# A nanobody against a bacterial DUF2958 protein

The target was a bacterial DUF2958 domain-containing protein, and the sequence used may represent just one domain. Its binding site lay across a set of strands and the neighbouring loops and helix, where aromatic and aliphatic side chains mixed with acidic ones.

Target sequence: MQLLTKEIEKKLPKLHSQEEVSNPKIIVKFFHPLSSWTWFVVEGGIDPDGDWLFFGLVDGFEKELGYFSLKELKEIRVRGIGIERDKFFGYDHRLEEFN

The binder was a nanobody (VHH) of 126 residues, with this starting sequence: QVQLVESGGGLVQAGGSLRLSCAVSGRTYSINYLGWFRQAPGKEREFVATIRVHGGRTLYADSVKGRFTISRDTAKNMVFLQMNSLKIEDTALYYCAVLVQLPGTRPEDPEDYDYWGQGTQVTVSS

Here is the predicted structure of the unmutated complex.
């Protein structure tokens, strides 16, 4: 499954552009289908190495704001199953709903 | 690929102070935590302090709370450990470390840190 689409790229605020925003809009949700692991993305951009770097809420063992890359997401496998994009999440969610 | 170089270790009398420095270079833009750990001879590596890159939240081991302070200079990619009121028990090899991968991690657990320096020795004498 394609994780990052051109539509999502256009909607992503640049990294560090929302430092004064207390409750930013979630642009895309990634998840693993066999776990509770979830990534809520609020910002992103291309890093110096040409990979996409995201900032958002990572809901794993604990909930944490931090950075994660598209390459890192694509490399995650549990029983051979990779990360998926939630096509049904929509665009009307904000970070505090899940934090 | 992150490189870490510690400095500032040495011999100090009990009750004294030292400031450790860690120069961080390479792929620094995806680092989520910068931490200090220590290892005394015959003991396992133990957590000392960590600072979260986003928001600057700090966490300290109980044995160093109130005596040690972790801080950053983001413009210079430096992390520091100010160590005050040093005790003989603080004698150890001190390591700087960075945590990059977030899911399933605990910032106080040395096994969750991805890149390590070679360490700087701190020896506290009576």
């Amino acid at each position: 499954m394609q994780l990052l689409t051109k539509e999502i790229e256009k909607k992503l605020p640049k990294l560090h552009s929302q430092e004064e925003v207390s409750n930013p809009k979630i642009i895309v949700k990634f998840f693993h289908p066999l776990s509770s692991w979830t990534w809520f993305v609020v910002e992103g951009g291309i890093d110096p190495d040409g990979d996409w770097l995201f900032f958002g809420l990572v809901d794993g063992f604990e909930k944490e704001l931090g950075y994660f890359s598209l390459k890192e997401l694509k490399e995650i496998r549990v029983r051979g199953i990779g990360i998926e994009r939630d096509k049904f999440f929509g665009y009307d969610h904000r970070l505090e709903e899940f934090n | 690929q992150v490189q870490l170089v510690e400095s500032g270790g040495g011999l100090v009398q009990a009750g004294g102070s030292l400031r450790l420095s860690c120069a961080v270079s390479g792929r620094t833009y995806s680092i989520n935590y910068l931490g200090w750990f220590r290892q005394a001879p015959g003991k396992e590596r133990e957590f000392v302090a960590t600072i979260r890159v986003h928001g600057g939240r700090t966490l300290y081991a109980d044995s160093v709370k109130g005596r040690f302070t972790i801080s950053r200079d983001t413009a210079k990619n430096m992390v520091f450990l100010q160590m005050n009121s040093l005790k003989i028990e603080d004698t150890a090899l001190y390591y700087c470390a960075v945590l990059v991968q977030l899911p399933g991690t605990r910032p106080e657990d040395p096994e969750d840190y991805d890149y390590w320096g070679q360490g700087t020795q701190v020896t506290v004498s009576s």

Numbering is sequential along each chain and follows no antibody scheme. All structures and outcomes here were predicted by models, and none has been checked by experiment.

At the start, the nanobody's CDR1 loop lay against target D47 to D49, G66 and Y67, CDR2 against target F55 and L65, and CDR3 around target W37, W39 and V58. Each mutant was made from, and compared with, the best design so far, called the parent sequence. Replacements always refer to the nanobody.

## CDR1 and CDR2 along the target's strands

The first mutant combined R27N in CDR1 with R52Y in CDR2. R27 had formed a salt bridge with target D49, while R52 had only grazed target E64 and L65. This was a poorer predicted binder and was dropped. It could not be placed reliably on the target, so its contacts were unknown, although removing the charge opposite D49 was a plausible cost.

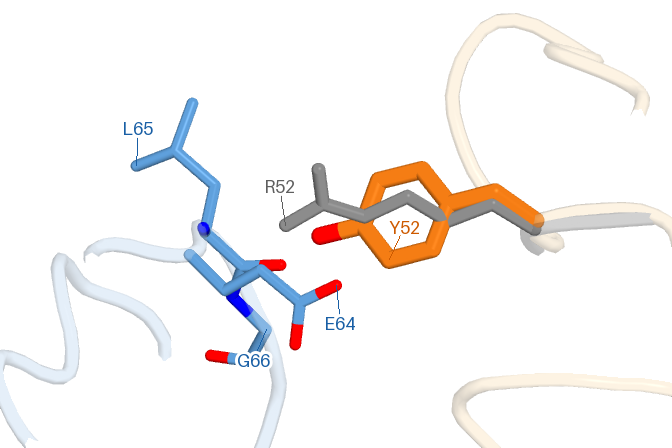
R52Y laid onto the parent's pose near target E64, L65 and G66, with the old side chain gray, the new one orange and target residues blue. The close-ups each come from a single predicted structure, whose polar contacts are dashed; the text counts only contacts that most of the models share.

R52N and H54F in CDR2 came next, with T105V in CDR3. H54 had rested against target F55 and L65, whereas R52 had just reached target E64 and L65, and T105 target F61 and E64. The result was a poorer predicted binder. Its position on the target was uncertain, leaving no contacts to explain the decline.

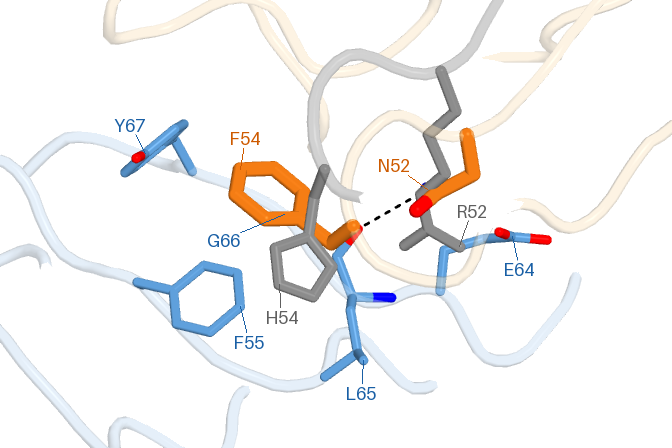
H54F and R52N beside target F55, E64, L65 and Y67.

Y29M was paired with R52P. Y29, in CDR1, had lain against target D47 and P48 and hydrogen-bonded to D49, while R52 had made little contact. This mutant too was a poorer predicted binder, and the starting sequence remained the parent. No dependable complex emerged. Losing the aromatic ring could have mattered, as could proline's constraint on the CDR2 backbone.

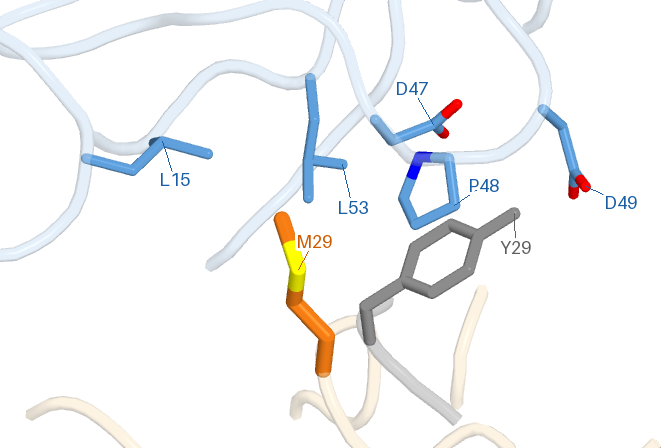
Y29M near target D47, P48, D49 and L53.

## CDR2 and the tip of CDR3

Another mutant carried H54R in CDR2 with Q101R and G104F in CDR3. H54 had sat on target F55 and L65, while Q101 had brushed target E72 and G104 target F61. It was a far better predicted binder and became the parent sequence.

R54 kept contact with target F55, formed salt bridges with E19 and E43, and hydrogen-bonded to Y67. F104 lay against target E64, and R101 stayed peripheral. Nanobody R52 also gained a salt bridge to target E64, and P103 exchanged target W39 for F61. Arginine probably suited position 54 because its long chain could cross aromatic surface and deliver a charge to the glutamates, though its share of the gain was not isolated.

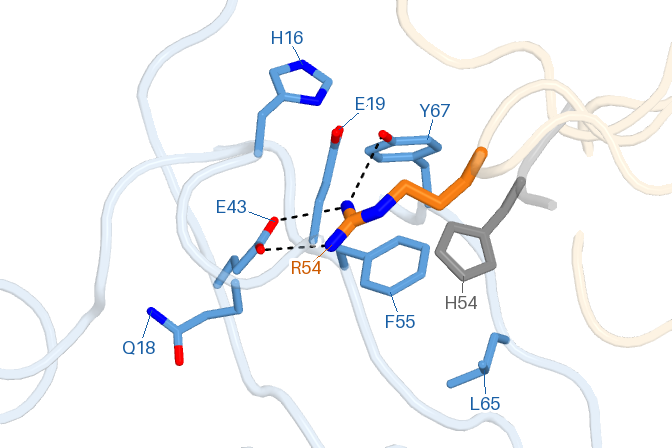
H54R among target E19, E43, F55, L65 and Y67.

S30I, R52N and P103L altered all three CDRs. S30 had skimmed target L53 and Y67, R52 had paired with target E64, and P103 had contacted target W37, G60 and F61. Predicted binding was essentially unchanged, and the parent sequence was kept.

I30 found no lasting partner, N52 hydrogen-bonded to the backbone of target L65, and L103 reached target W39, E72, L73 and I76. Nanobody L102 gained a backbone hydrogen bond to target W39, while F104 moved from target E64 to W37 and V78. Gains and losses may have cancelled.

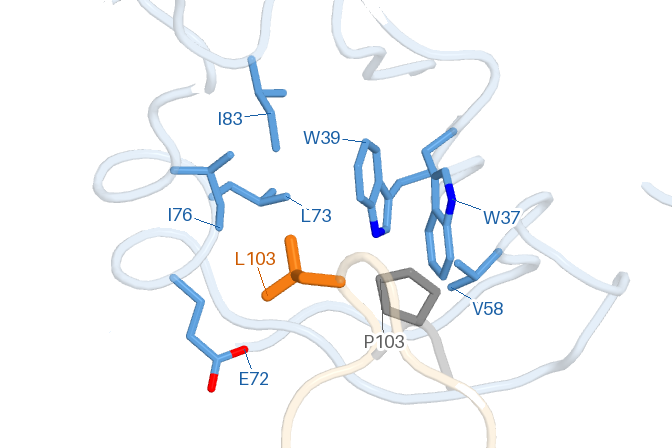
P103L with target W37, W39, E72, L73 and I76.

R54N was then tried with R106H in CDR3. R54 had engaged target E19, E43, F55 and Y67, while R106 had scarcely met target E62. A far poorer predicted binder resulted, with no reliable placement on the target. The likeliest cause was that short, neutral asparagine could not replace the salt bridges of R54.

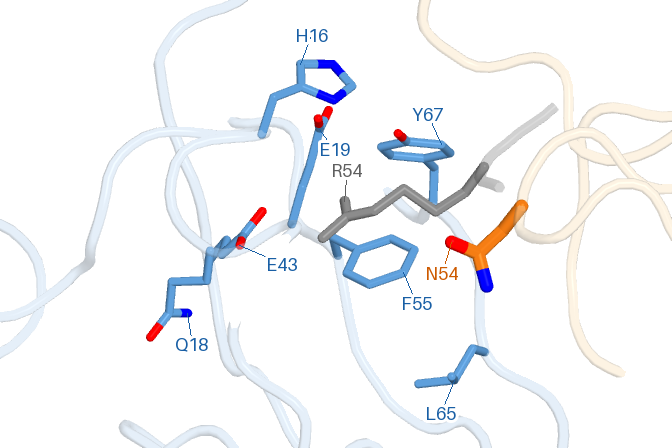
R54N near target E19, E43, F55 and Y67.

In the mutant with R52S and F104L, both old residues had contacted target E64, the arginine through its charge and the phenylalanine through packing. It was a poorer predicted binder and was set aside. S52 made no stable contact, L104 settled against target W37 and F61, and nanobody P103 lost target W37, G60 and F61. Leucine may simply have displaced its neighbour, while nothing made up for the salt bridge.

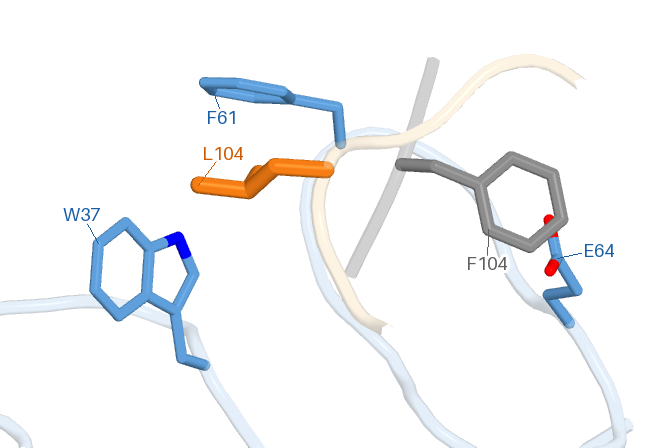
F104L beside target W37, F61 and E64.

R52N was next combined with P103A, again replacing the arginine paired with target E64 and the proline lying on target W37, G60 and F61. This gave a better predicted binder, and both replacements were carried forward.

N52 hydrogen-bonded to the backbone of target L65, and A103 touched target I76. Nanobody L102 gained its backbone hydrogen bond to target W39, F104 left target E64 and met H32, and S30 settled against target L53. Both replacements of P103 had come with that W39 bond, suggesting that removing proline let CDR3 reseat. The contacts did not clearly explain why this mutant outdid the one with S30I and P103L.

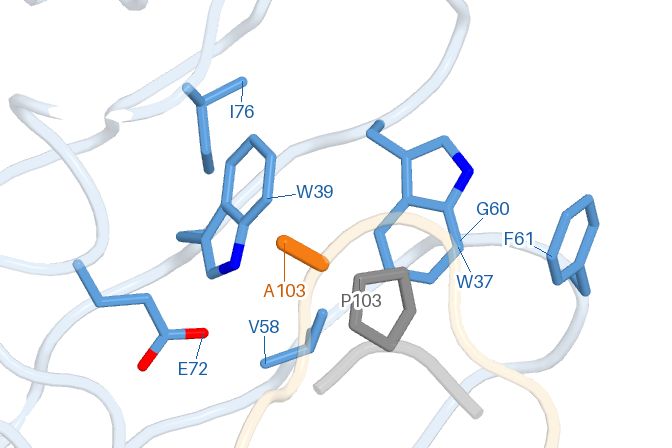
P103A with target W37, W39, G60, F61 and I76.

On this parent, R54N was paired with R106F. R54 still bridged to target E19 and E43, and R106 now leaned on target F61. The mutant was a poorer predicted binder and was not kept. N54 contacted target F55 and L65 without the salt bridges or the Y67 hydrogen bond, F106 stayed on target F61, and Y29 gained target L53. The lost polar contacts at position 54 seemed the best explanation.

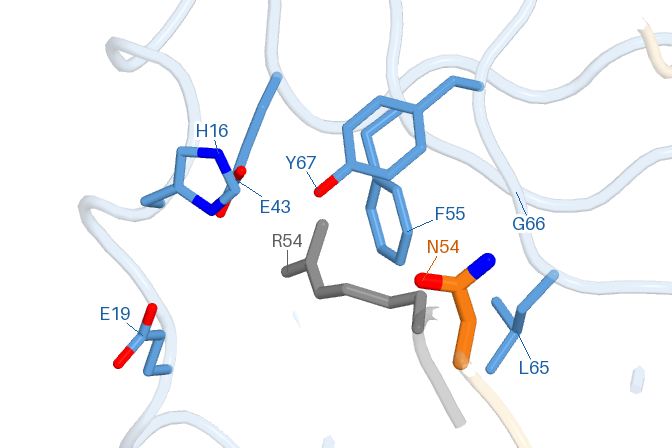
R54N with target E19, E43, F55, L65 and Y67.

## The acidic loop and the surface beside the helix

Y29F in CDR1 came with A103M in CDR3. Y29 had contacted target D47, P48 and D49, and A103 had reached target I76. The pair made a better predicted binder, which became the parent sequence.

F29 retained the packing against target D47 and P48 but had no hydroxyl for D49. M103 extended across target W39, E72, L73 and I76, while nanobody F104 lost a contact with target S35. Flexible methionine probably filled the largely hydrophobic space between strand and helix, and the tyrosine's hydrogen bond appeared dispensable.

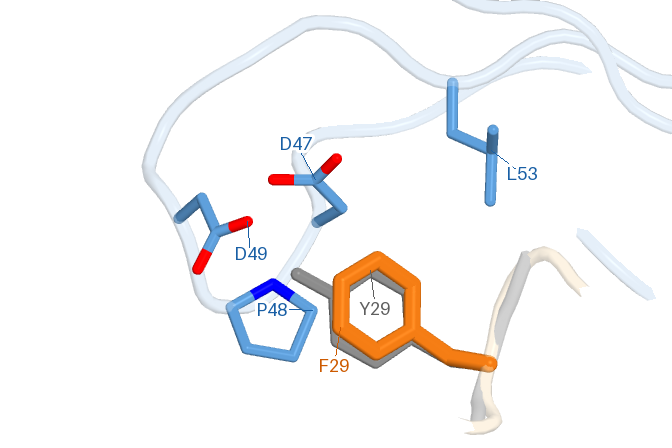
Y29F beside target D47, P48, D49 and L53.

R27G and M103L replaced the salt-bridge partner of target D49 and the methionine lying between target W39 and the helix. This mutant was a far poorer predicted binder. G27 made no persistent contact, and L103 kept target W39, E72 and I76 but not L73. New contacts from nanobody F29 to target L53 and from R101 to target E72 did not compensate. The missing salt bridge, a looser CDR1 and leucine's shorter reach could each have contributed.

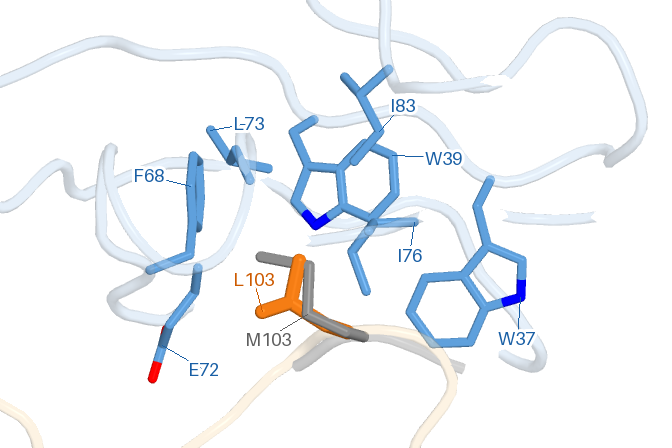
M103L among target W39, F68, E72, L73 and I76.

Within CDR1, F29R was combined with I31L. F29 had covered target D47 and P48, and I31 had lightly touched target Y67. Again the outcome was a far poorer predicted binder. R29 made only glancing contacts with target L15, D47, L53 and Y67, and L31 stayed marginal. Despite the nearby acids, position 29 apparently benefited more from a ring against proline than from a positive charge.

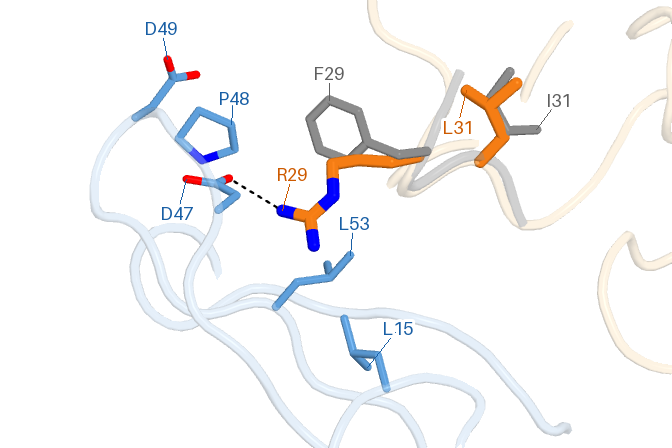
F29R and I31L near target L15, D47, P48 and L53.

R27N and F29R were then joined with L102Q in CDR3. R27 and F29 had held target D47 to D49, while L102 had lain against target V58, E64 and G66, its backbone hydrogen-bonded to W39. The mutant was a far poorer predicted binder, so the parent sequence stood.

N27 had no stable partner, R29 made a backbone hydrogen bond with target H16, and Q102 only skirted target V58, Y67, F68 and E72. Elsewhere, nanobody R54 lost its salt bridge to target E19, R57 its hydrogen bond to the target K63 backbone, and F104 its contact with target V78. Polar glutamine probably fitted the leucine's site badly, but the CDR1 replacements could also explain the drop.

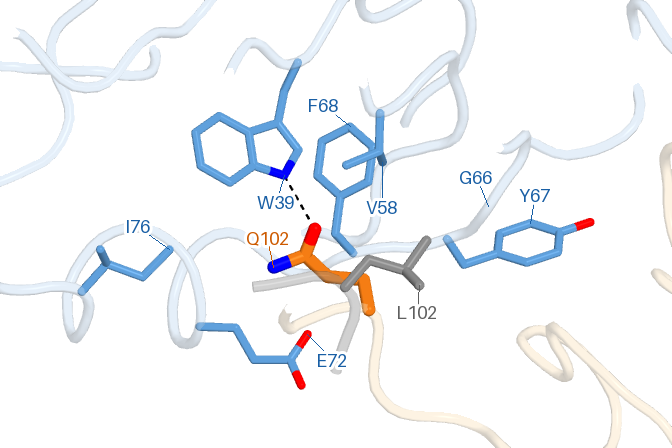
L102Q with target W39, V58, G66, Y67 and F68.

## Around the target's K63 to S69 strand

N52D in CDR2 accompanied T105S in CDR3. N52 had hydrogen-bonded to the backbone of target L65, and T105 had sat loosely by target W37, F61 and E64. These replacements produced a poorer predicted binder and were discarded. D52 lost the hydrogen bond, while S105 behaved much like threonine. Aspartate lacks asparagine's amide donor and would put negative charge near target E64, either of which may have hurt.

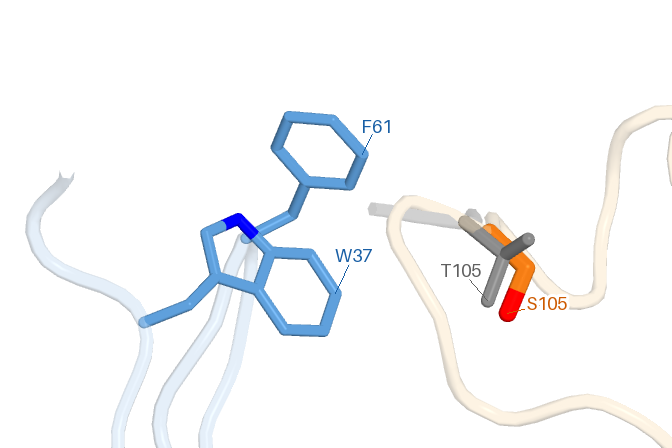
T105S near target W37 and F61.

N32A in CDR1 was tried with R106K in CDR3. N32 had fitted against target G66 and Y67 and hydrogen-bonded to the Y67 backbone, and R106 had rested on target F61. Compared with the parent sequence, this was a far poorer predicted binder.

A32 hardly reached the strand, whereas K106 kept target F61. Nanobody F29 gained target H16 and L53, and S30 gained target Y67, but R54 lost its bridge to target E19 and F104 lost target V78. This pattern suggested that N32 had helped hold the wider interface in register.

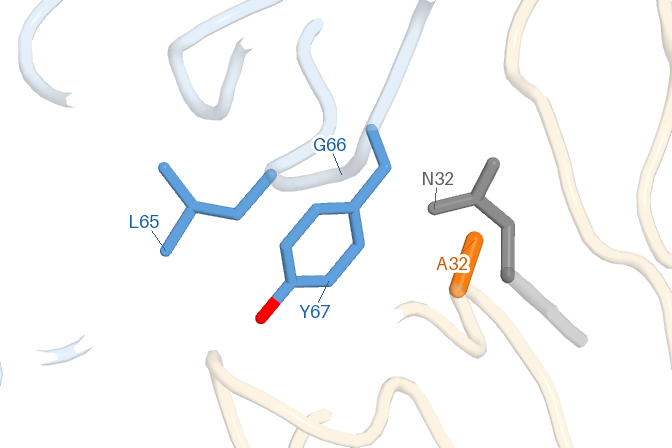
N32A opposite target L65, G66 and Y67.

S30H in CDR1 was combined with P107S in CDR3. S30 had touched target L53, and P107 had grazed target E64. The mutant was a better predicted binder, and both replacements were kept. H30 spread over target L53, Y67, F68, S69 and E72 and hydrogen-bonded to E72. S107 made no lasting contact, while nanobody M103 gained target F68. Histidine's polar ring probably filled space that serine had left open, although an effect of P107S on the loop could not be excluded.

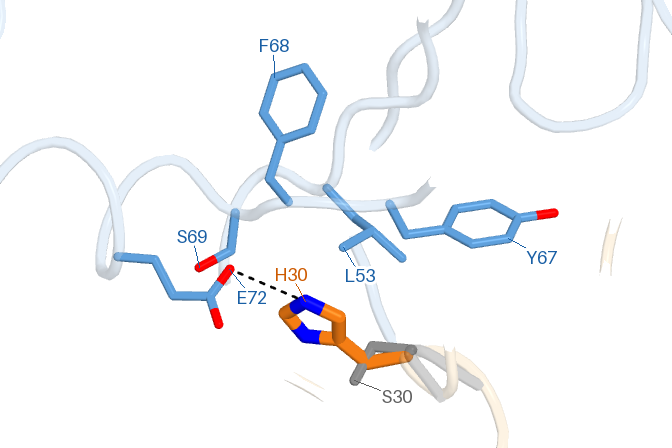
S30H among target L53, Y67, F68, S69 and E72.

## The whole interface

That mutant was the best design overall, a far better predicted binder than the start, with a confidently modelled interface. It carried Y29F, S30H, R52N, H54R, Q101R, P103M, G104F and P107S.

Final sequence: QVQLVESGGGLVQAGGSLRLSCAVSGRTFHINYLGWFRQAPGKEREFVATINVRGGRTLYADSVKGRFTISRDTAKNMVFLQMNSLKIEDTALYYCAVLVRLMFTRSEDPEDYDYWGQGTQVTVSS

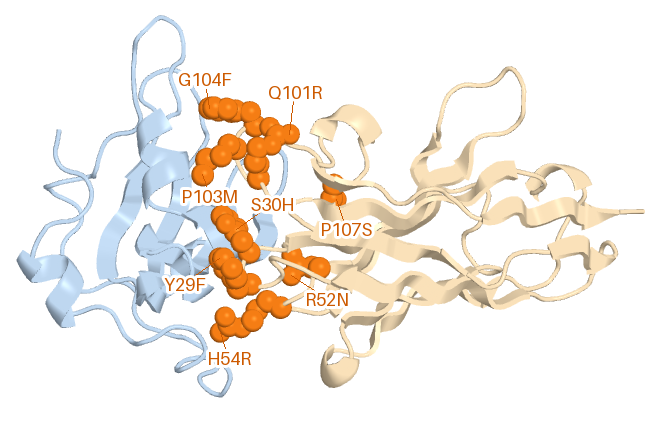
The final complex, with the target pale blue, the nanobody pale orange and side chains that differ from the start as orange spheres.

Because replacements always came in groups, preferences at single positions remained inferences. At the acidic patches, the predictions favored arginine at nanobody position 27, facing target D49, and at 54, facing target E19 and E43. Along the central strand, they favored asparagines at 32 and 52, hydrogen-bonded to the target backbone at Y67 and L65. CDR1 also did best with an aromatic ring at 29 against target P48 and a histidine at 30 reaching target E72.

In CDR3, the predictions favored a hydrophobic run: leucine at 102 over target V58 and G66, methionine at 103 between target W39 and the helix, and phenylalanine at 104 against target H32, W37, I76 and V78. Nanobody Y33 and R57 added hydrogen bonds but were never varied.

The replacements to avoid, on these predictions, were those that removed the charge at 27 or 54, shortened 32 to alanine, made 52 acidic, took the ring from 29 or 104, or made 102 polar.